# Designing a minibinder against immunity protein Imm1

The lone tryptophan of this target, immunity protein Imm1 from Pseudonocardiaceae, sits in a loop beside a pair of glutamates. The site extends from there across several strands to the tail of the chain.

Target sequence: MALTAIYDLATGRSPVEVRTRAELDELVERVRALHVGSPVVVEFSVTGEEWSYPILYAGIGRERGFVQEHGHPVRATLGDPRAKGEVVYALATHATSVPADQEVPLEAVREILAAYLAGGGVIPPDHPRMQLVAASKDL

Starting 79-residue minibinder: MTREEFKEKLEKSGFASPMSDENIEIMADIIYEVLVIDGAKNVEEAKKIFLKKGKKRFDMFSLRLAKKVFGSFMRPYFA

Computed backbone of the complex, before any changes:
Amino acid sequence: MALTAIYDLATGRSPVEVRTRAELDELVERVRALHVGSPVVVEFSVTGEEWSYPILYAGIGRERGFVQEHGHPVRATLGDPRAKGEVVYALATHATSVPADQEVPLEAVREILAAYLAGGGVIPPDHPRMQLVAASKDL
Amino acid sequence: MTREEFKEKLEKSGFASPMSDENIEIMADIIYEVLVIDGAKNVEEAKKIFLKKGKKRFDMFSLRLAKKVFGSFMRPYFA
Repeated sequence: MALTAIYDLATGRSPVEVRTRAELDELVERVRALHVGSPVVVEFSVTGEEWSYPILYAGIGRERGFVQEHGHPVRATLGDPRAKGEVVYALATHATSVPADQEVPLEAVREILAAYLAGGGVIPPDHPRMQLVAASKDL
Repeated sequence: MTREEFKEKLEKSGFASPMSDENIEIMADIIYEVLVIDGAKNVEEAKKIFLKKGKKRFDMFSLRLAKKVFGSFMRPYFA
């Protein structure tokens, strides 16, 4: 089983495949080191599943990030519920806004991505850091 | 069924949650074309038509997401 990862125009044309935890860790560090003005979002999906959900979006900042699993239902990381407003991330060539209360320490993002990879493209349904969110057409 | 009814169903389904408003309009147009105008008879024919039309109307990243949304949305129409 492999994951497909995309985070810029080049990887959109030639997606990165991730098969092992070491490859995942290397990808996260590469994206974390990008200097694009905003932290970067990586789109993950299971390689070969072109016509079906889920899609996973992982925000990779220097100290913080987020995870959103899009499907039916939508889940996202649960951060500080007192955090207000939105944080801007770069998704390919454009900005996207994420609720500030979805940001978690980057180590939590790494752990969730590791669980996603180990689960064959599935985050455990009872994962303590993932909460159901209302579907939104502007996410 | 009208194009606007398909759009409403698409929005209420939750599958289009990561799509922009602009891309939802394009999705609704193509779904209507696939199901009503072209009259696809099965899911594989629907995918072929969708891909041909989508390549002209979506950028590369949007098309990848749109394919996943389309596949999920269309399942009950051909089950």

Every structure and binding effect described here is computed, not measured.

At the start, binder helices 3 and 4 surround the target's Trp51, while a binder loop runs past target His70 and His72 toward the tail. All substitutions are in the binder, and each variant is built from and compared with the current lead, the best design so far.

## 1. Ser17 to Glu, Gly39 to Lys, Met60 to Phe, Ala79 to Ser

When these substitutions enter the starting design, predicted binding is essentially unchanged, and none is kept. In the binder loop, Glu17 loses serine's hydrogen bond to target His70, though neighboring Ser20 gains a backbone bond to target Leu139, perhaps compensating. On helix 4, Phe60 keeps methionine's contact with target Gly12 but not Arg13. Binder loop positions 39 and 79 make no lasting contact.

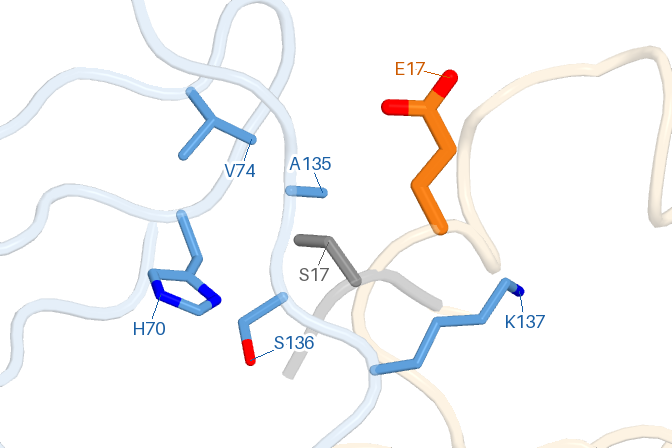
Ser17 to Glu near target His70 and Ala135, with the old side chain gray, the new one orange and target residues blue. In every panel, a dashed line is a polar contact in that particular model; the text counts only contacts that most of the models share.

## 2. Ser20 to Ile, Asp21 to Gln

The modelled interaction with this variant is about the same, so the lead stands. Gln21, on helix 2, gives up aspartate's salt bridge to target Lys137, and Ile20 loses serine's glancing contact with that lysine. The bridge appears dispensable in this setting.

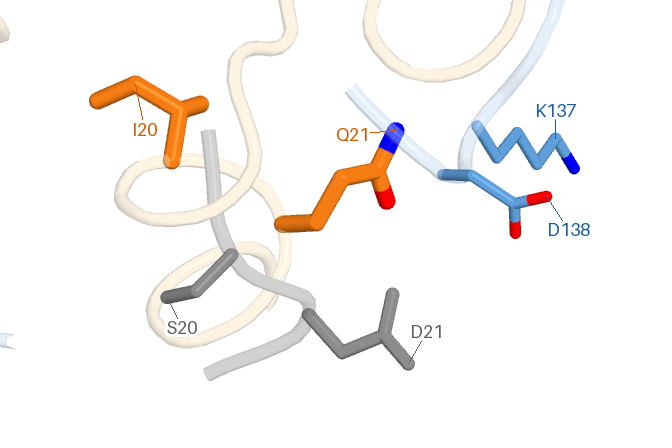
Asp21 to Gln and Ser20 to Ile beside target Lys137 and Asp138.

## 3. Pro18 to Asn, Lys68 to Ala

Under these substitutions, predicted affinity rises sharply, and the variant becomes the current lead. Pro18 rested against target Tyr57 and His70; Asn18 hydrogen-bonds to His70 and pairs backbone to backbone with target Leu139. Binder Ser20 and Asn23 also bond to Leu139. Unlike proline, asparagine has a backbone NH to donate, which may help the loop secure the tail.

On helix 4, Ala68 still touches target Ser52 and Tyr53 but loses lysine's hydrogen bonds, and binder Arg64 loses its salt bridge to target Glu43. This variant alone cannot divide the credit between its substitutions.

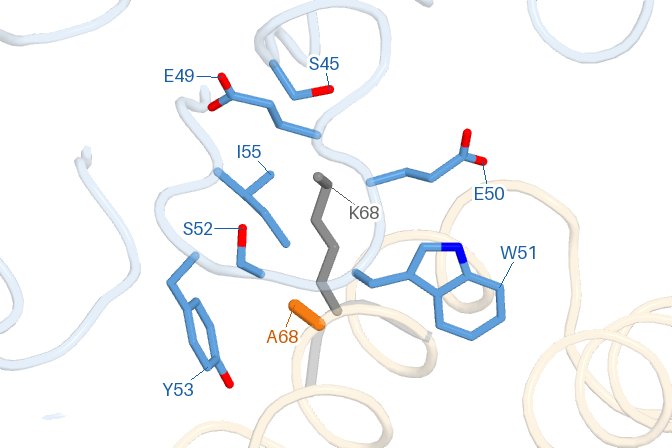
Lys68 to Ala among target Glu49, Ser52, Tyr53 and Ile55.

## 4. Ala68 to Lys, Ala79 to Ser

This variant has lower predicted affinity than the current lead and is dropped. Lys68 again bonds to the backbone of target Glu49 and Ser52, while Ser79 stays out of contact. Binder Arg64 returns to target Glu43 but releases the backbone of Glu49 and Glu50, and binder Met19 loses its bond to target Lys137. Those losses may outweigh the gains.

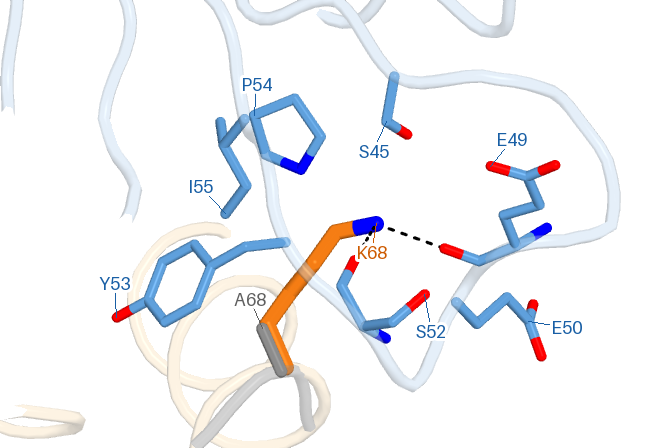
Ala68 to Lys near target Glu49, Glu50 and Ser52.

## 5. Lys67 to His, Ala68 to Met

With this pair, computed binding falls steeply, and the lead is retained. On helix 4, Lys67 lay against target Trp51 and formed a salt bridge with Glu50, which a mostly neutral histidine would struggle to keep. Met68 adds bulk where alanine met target Ser52 and Tyr53. No reliable bound structure emerges, so either explanation is conjecture.

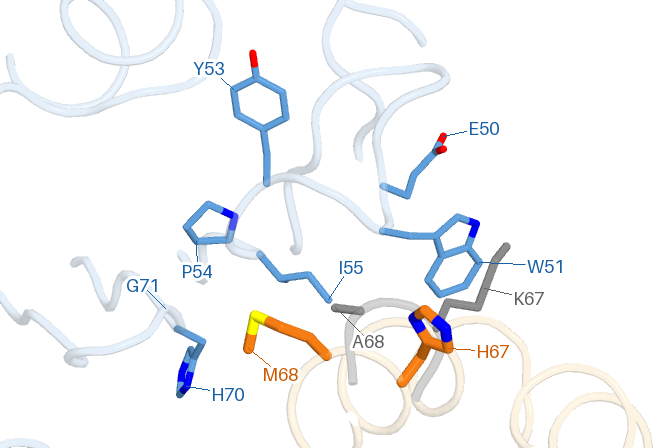
Ala68 to Met and Lys67 to His with target Glu50, Trp51 and Tyr53.

## 6. Asp21 to Glu, Leu51 to Pro, Lys67 to Arg, Val69 to Lys

This set is predicted to be strongly unfavorable for binding and is discarded. The binder cannot be placed with confidence. Its Leu51 had touched target Trp51, and proline there could distort helix 3. Disturbing the salt bridges from positions 21 and 67, or adding charge at 69 near target Tyr53, might also contribute.

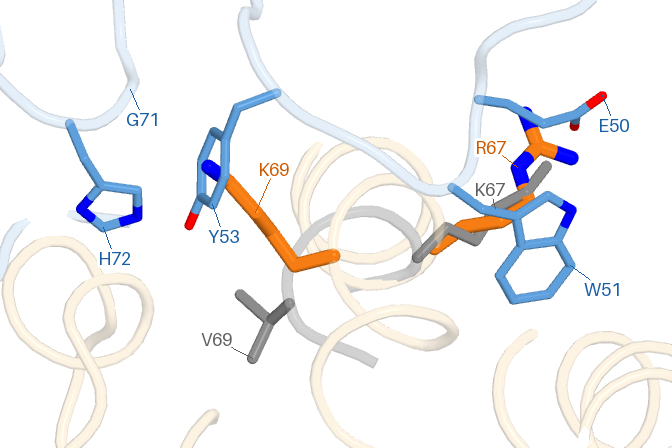
Lys67 to Arg and Val69 to Lys, laid onto the earlier design's pose, near target Glu50, Trp51 and Tyr53.

## 7. Val43 to Ile, Ala68 to Lys

When these substitutions are introduced, predicted binding weakens, and neither is kept. Position 43, on helix 3, has no stable target partner. Lys68 regains the backbone of target Glu49 and Ser52, but binder Met19 and Asn23 lose bonds to the tail. Together with variant 4, this suggests that alanine suits the current lead better.

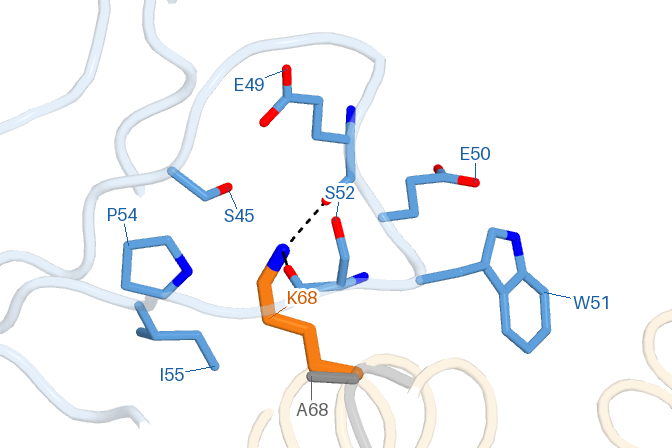
Ala68 to Lys beside target Glu49, Ser52 and Ile55.

## 8. Ser17 to Phe, Asn18 to Pro

The modelled interaction suffers greatly, leaving the lead in place. Phe17 leans on target Ala135, which serine only grazed, but Pro18 loses the hydrogen bonds to target His70 and Leu139. Binder Met19 and Asn23 lose their tail bonds too. This supports the idea that Asn18 organizes the loop, although Phe17 may share the blame.

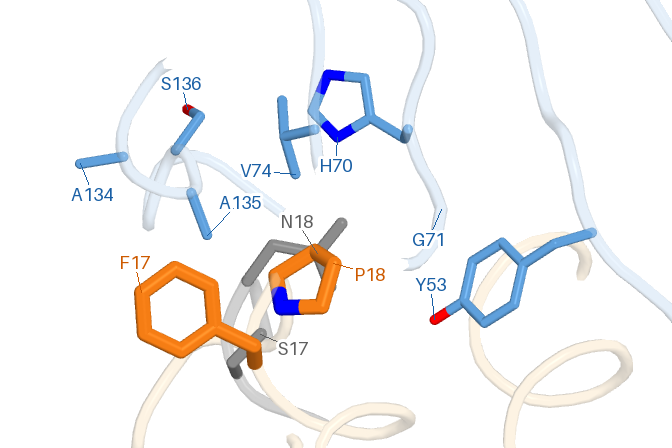
Asn18 to Pro and Ser17 to Phe near target Tyr53, His70 and Ala135.

## 9. Asp38 to Glu, Leu51 to Glu, Met60 to Phe, Ala68 to Lys

Predicted affinity is higher for this variant, which becomes the current lead. Lys68 bonds to the backbone of target Glu49, Glu50 and Ser52, and binder Arg64 recovers its bridge to target Glu43. Phe60 covers target Gly12 and Arg13, where methionine met Leu9 and Gly12. Binder Glu51 keeps leucine's contact with target Trp51, despite the like charge of target Glu50 nearby. Position 38, on helix 2, remains off the interface.

Lys68 appeared in weaker variants and Phe60 in a neutral one, so the benefit may depend on the combination.

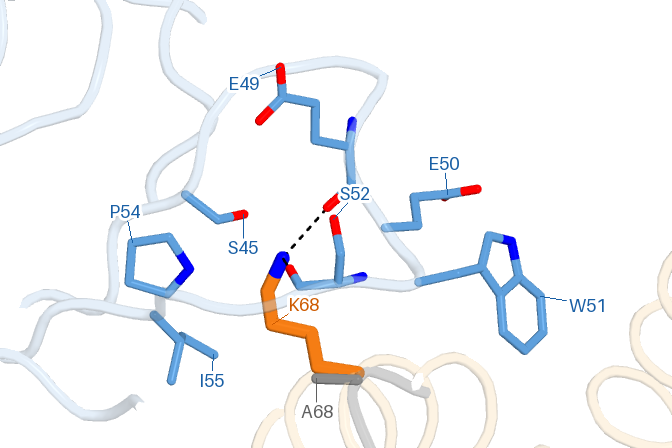
Ala68 to Lys among target Glu49, Glu50, Ser52 and Pro54.

## 10. Asn18 to Tyr, Ser20 to Thr, Lys47 to Met, Lys68 to Arg

Here computed binding drops sharply, and the set is rejected. In the lead, Asn18 and Ser20 hold the target's tail, Lys47 on helix 3 lies against target Trp51, and Lys68 bonds to the loop around it. Altering both regions at once may be too disruptive, but without a dependable pose the cause stays unknown.

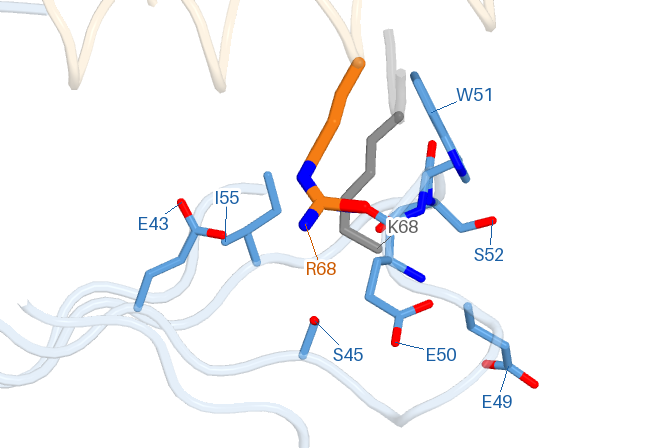
Lys68 to Arg with target Ser45, Glu49 and Ser52.

## 11. Ser72 to Asn, Arg75 to Glu

These helix 4 substitutions are unfavorable for predicted binding and are not kept. Asn72, like serine, only skims target Trp51, Ser52 and Tyr53, while Glu75 loses arginine's faint contact with that loop. The contacts explain little, though extra negative charge may be unwelcome near an acidic loop.

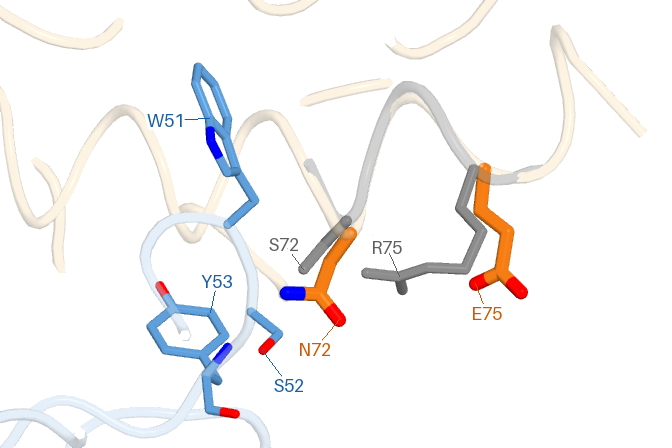
Ser72 to Asn and Arg75 to Glu near target Trp51, Ser52 and Tyr53.

## 12. Arg64 to Asn, Leu65 to Arg

When this pair enters helix 4, predicted binding is greatly weakened, so the lead stays. Arg64 bridged to target Glu43, lay against Ile6 and hydrogen-bonded to Thr4 and Ser45; the short, neutral asparagine scarcely reaches these strands. Arg65 finds target Ile55 and Tyr57 but abandons leucine's contacts with Tyr53 and Leu139. Binder Asn18 and Asn23 also lose tail bonds, suggesting that the disruption spreads.

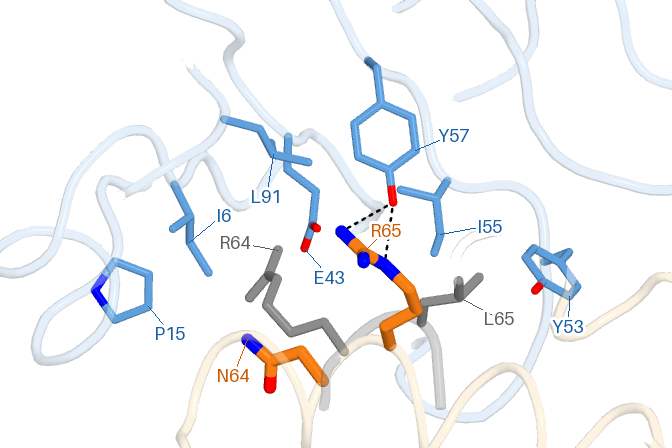
Arg64 to Asn and Leu65 to Arg among target Ile6, Glu43, Tyr53 and Tyr57.

## 13. Ser17 to Phe, Asn18 to Pro, Ser20 to Pro, Phe60 to Glu

The computed interaction suffers badly, and the variant is set aside. Phe17 meets target His70 and Pro18 meets Tyr57, but the loop's backbone pairing with target Asp138 and Leu139 disappears, consistent with proline's missing NH. Glu60 also surrenders the ring's packing and only brushes target Arg13, despite their opposite charges.

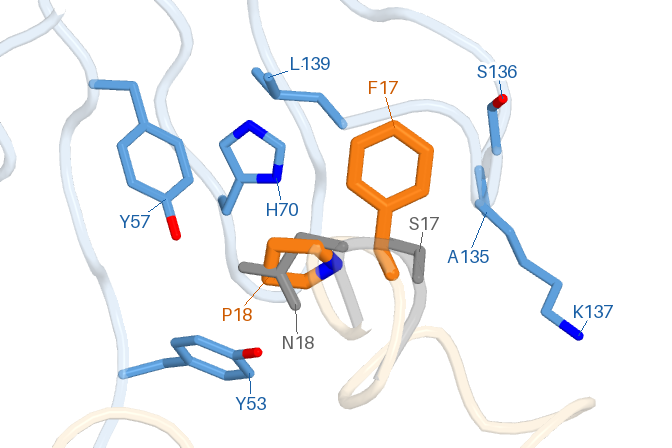
Asn18 to Pro and Ser17 to Phe, with the old binder laid onto the new pose, near target Tyr57, His70 and Leu139.

## 14. Ser20 to Thr, Gly54 to Ala

Under these substitutions, predicted affinity goes up, giving a new lead. Thr20 keeps serine's backbone pairing with target Leu139 and trades a further hydrogen bond for packing against Asp138 and Leu139. Ala54 makes no lasting contact but may steady helix 3, since alanine favors helices more than glycine does. Either added methyl group could be responsible.

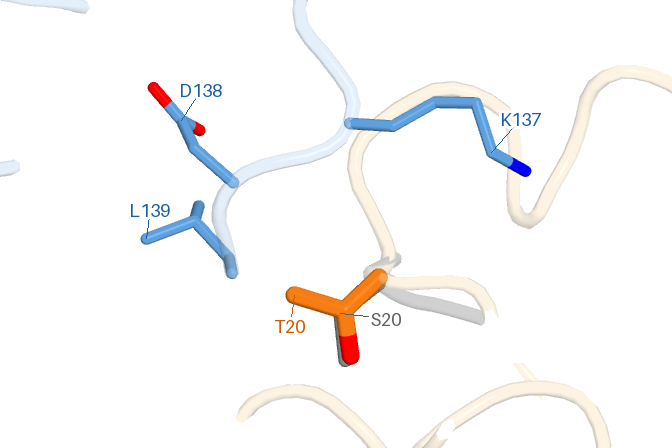
Ser20 to Thr beside target Lys137, Asp138 and Leu139.

## 15. Met19 to Arg, Phe61 to Trp

This variant's predicted affinity is far lower, and the lead holds. On helix 4, Phe61 nestled among target Ile6, Tyr7, Glu43, Leu91 and Ala92. Tryptophan loses Tyr7 and Glu43, perhaps because its larger ring fits less well. In the loop, Arg19 lacks methionine's backbone bond to target Lys137, and binder Asn18 releases the tail. Either region could account for the drop.

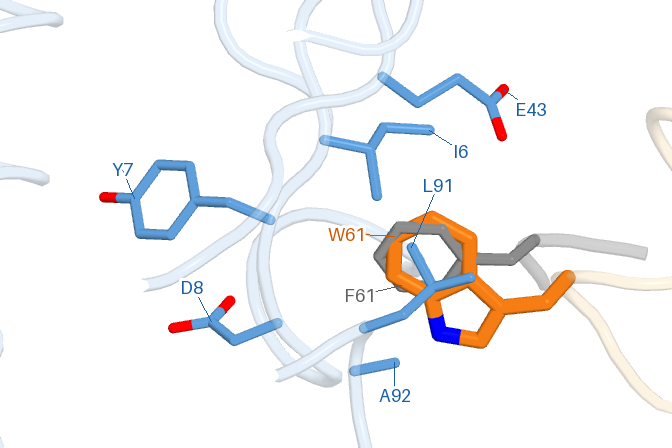
Phe61 to Trp among target Ile6, Tyr7, Leu91 and Ala92.

## 16. Ser17 to Ala, Lys68 to Arg

With this pair, modelled binding goes down, and neither is carried forward. Ala17 grazes the tail much as serine did. Arg68 keeps lysine's hydrogen bonds and adds others to target Ser45 and the Glu50 backbone. However, binder Arg64 loses target Thr4 and binder Val69 loses target Tyr53, so the broader side chain may gain its bonds at its neighbors' expense.

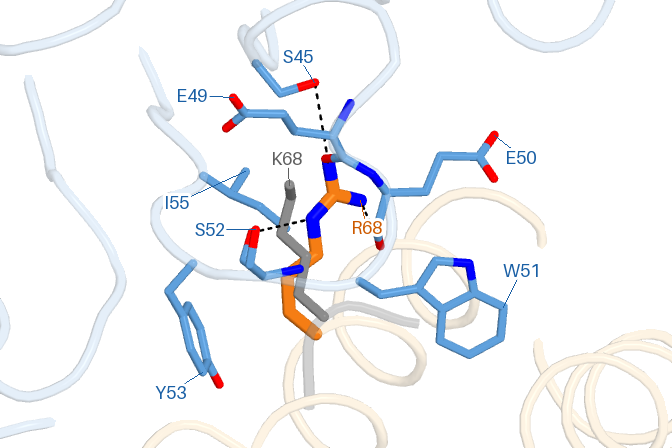
Lys68 to Arg near target Ser45, Glu49, Glu50 and Ser52.

## 17. Asp21 to Pro, Val69 to Glu

This combination is predicted to be very unfavorable for binding and is dropped. Pro21 removes the salt bridge to target Lys137. A similar loss was tolerated in variant 2, so proline's rigidity or the other substitution may matter more. Where valine simply touched target Tyr53, Glu69 hydrogen-bonds to Tyr53 and His72, apparently displacing binder Phe15 from those partners.

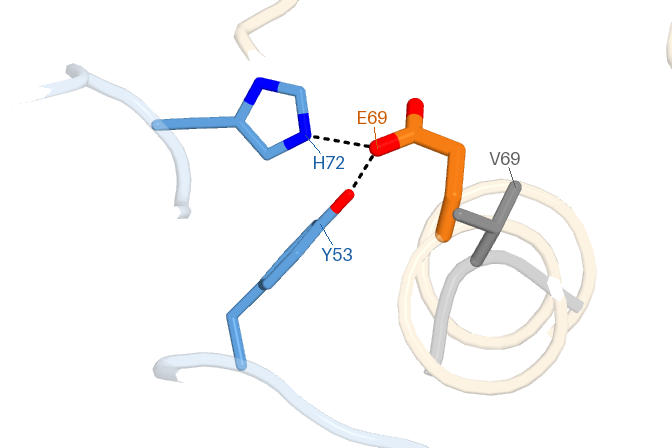
Val69 to Glu beside target Tyr53 and His72.

## 18. Thr20 to Gln, Lys47 to Trp, Leu65 to Ile, Val69 to Trp

When these substitutions are introduced, predicted binding is much weakened, and the lead is unchanged. The binder shifts: Trp47 meets target Tyr53 instead of Trp51, and Ile65 meets target Leu91 and His94 instead of Tyr53 and Leu139. Gln20 and Trp69 are left without stable partners. The added bulk may not fit the earlier arrangement.

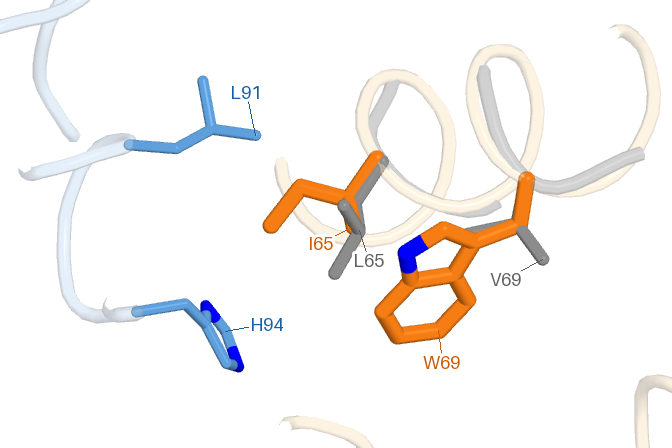
Leu65 to Ile and Val69 to Trp, with the old binder laid onto the new pose, near target Leu91 and His94.

## The final design and what Imm1 wants

Variant 14 is the best overall, with a confidently modelled interface and far better predicted binding than the start. It carries Pro18 to Asn, Ser20 to Thr, Asp38 to Glu, Leu51 to Glu, Gly54 to Ala and Met60 to Phe, with lysine restored at 68.

Final sequence: MTREEFKEKLEKSGFASNMTDENIEIMADIIYEVLVIEGAKNVEEAKKIFEKKAKKRFDFFSLRLAKKVFGSFMRPYFA

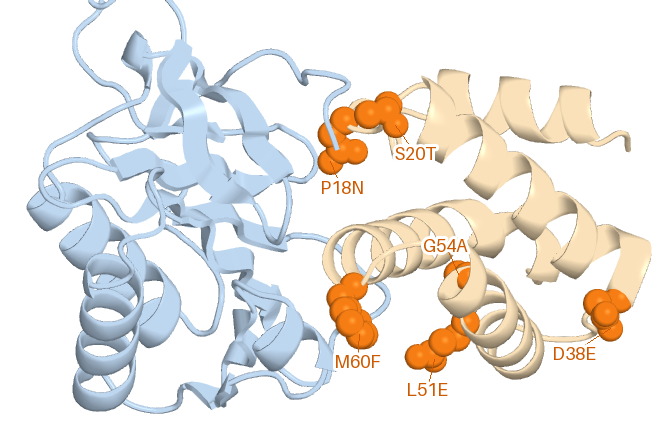
The final complex, with the target pale blue, the binder pale orange and side chains that differ from the start as orange spheres.

The predictions favor a binder loop that hydrogen-bonds along the target's tail, with asparagine at 18, also reaching target His70, and a small threonine or serine at 20, supported by Met19 and Asn23. Around target Trp51, they favor packing from binder Phe50 and Phe70 and the long side chains of Lys47 and Lys67, the latter also pairing with target Glu50.

On helix 4, they favor phenylalanine at 61 against target Ile6 and Leu91, arginine at 64 facing target Glu43, and modest nonpolar side chains at 65 and 69 against target Tyr53. Position 68 suits alanine or lysine, depending on the rest of the binder.

Because the substitutions came in groups, the cautions are inferences: avoid proline in the tail-binding loop or helix 3, arginine at 68, charge at 69, and tryptophan in place of smaller interface residues. Above all, the predictions favor keeping the hold on the target's tail over gaining new contacts at its expense.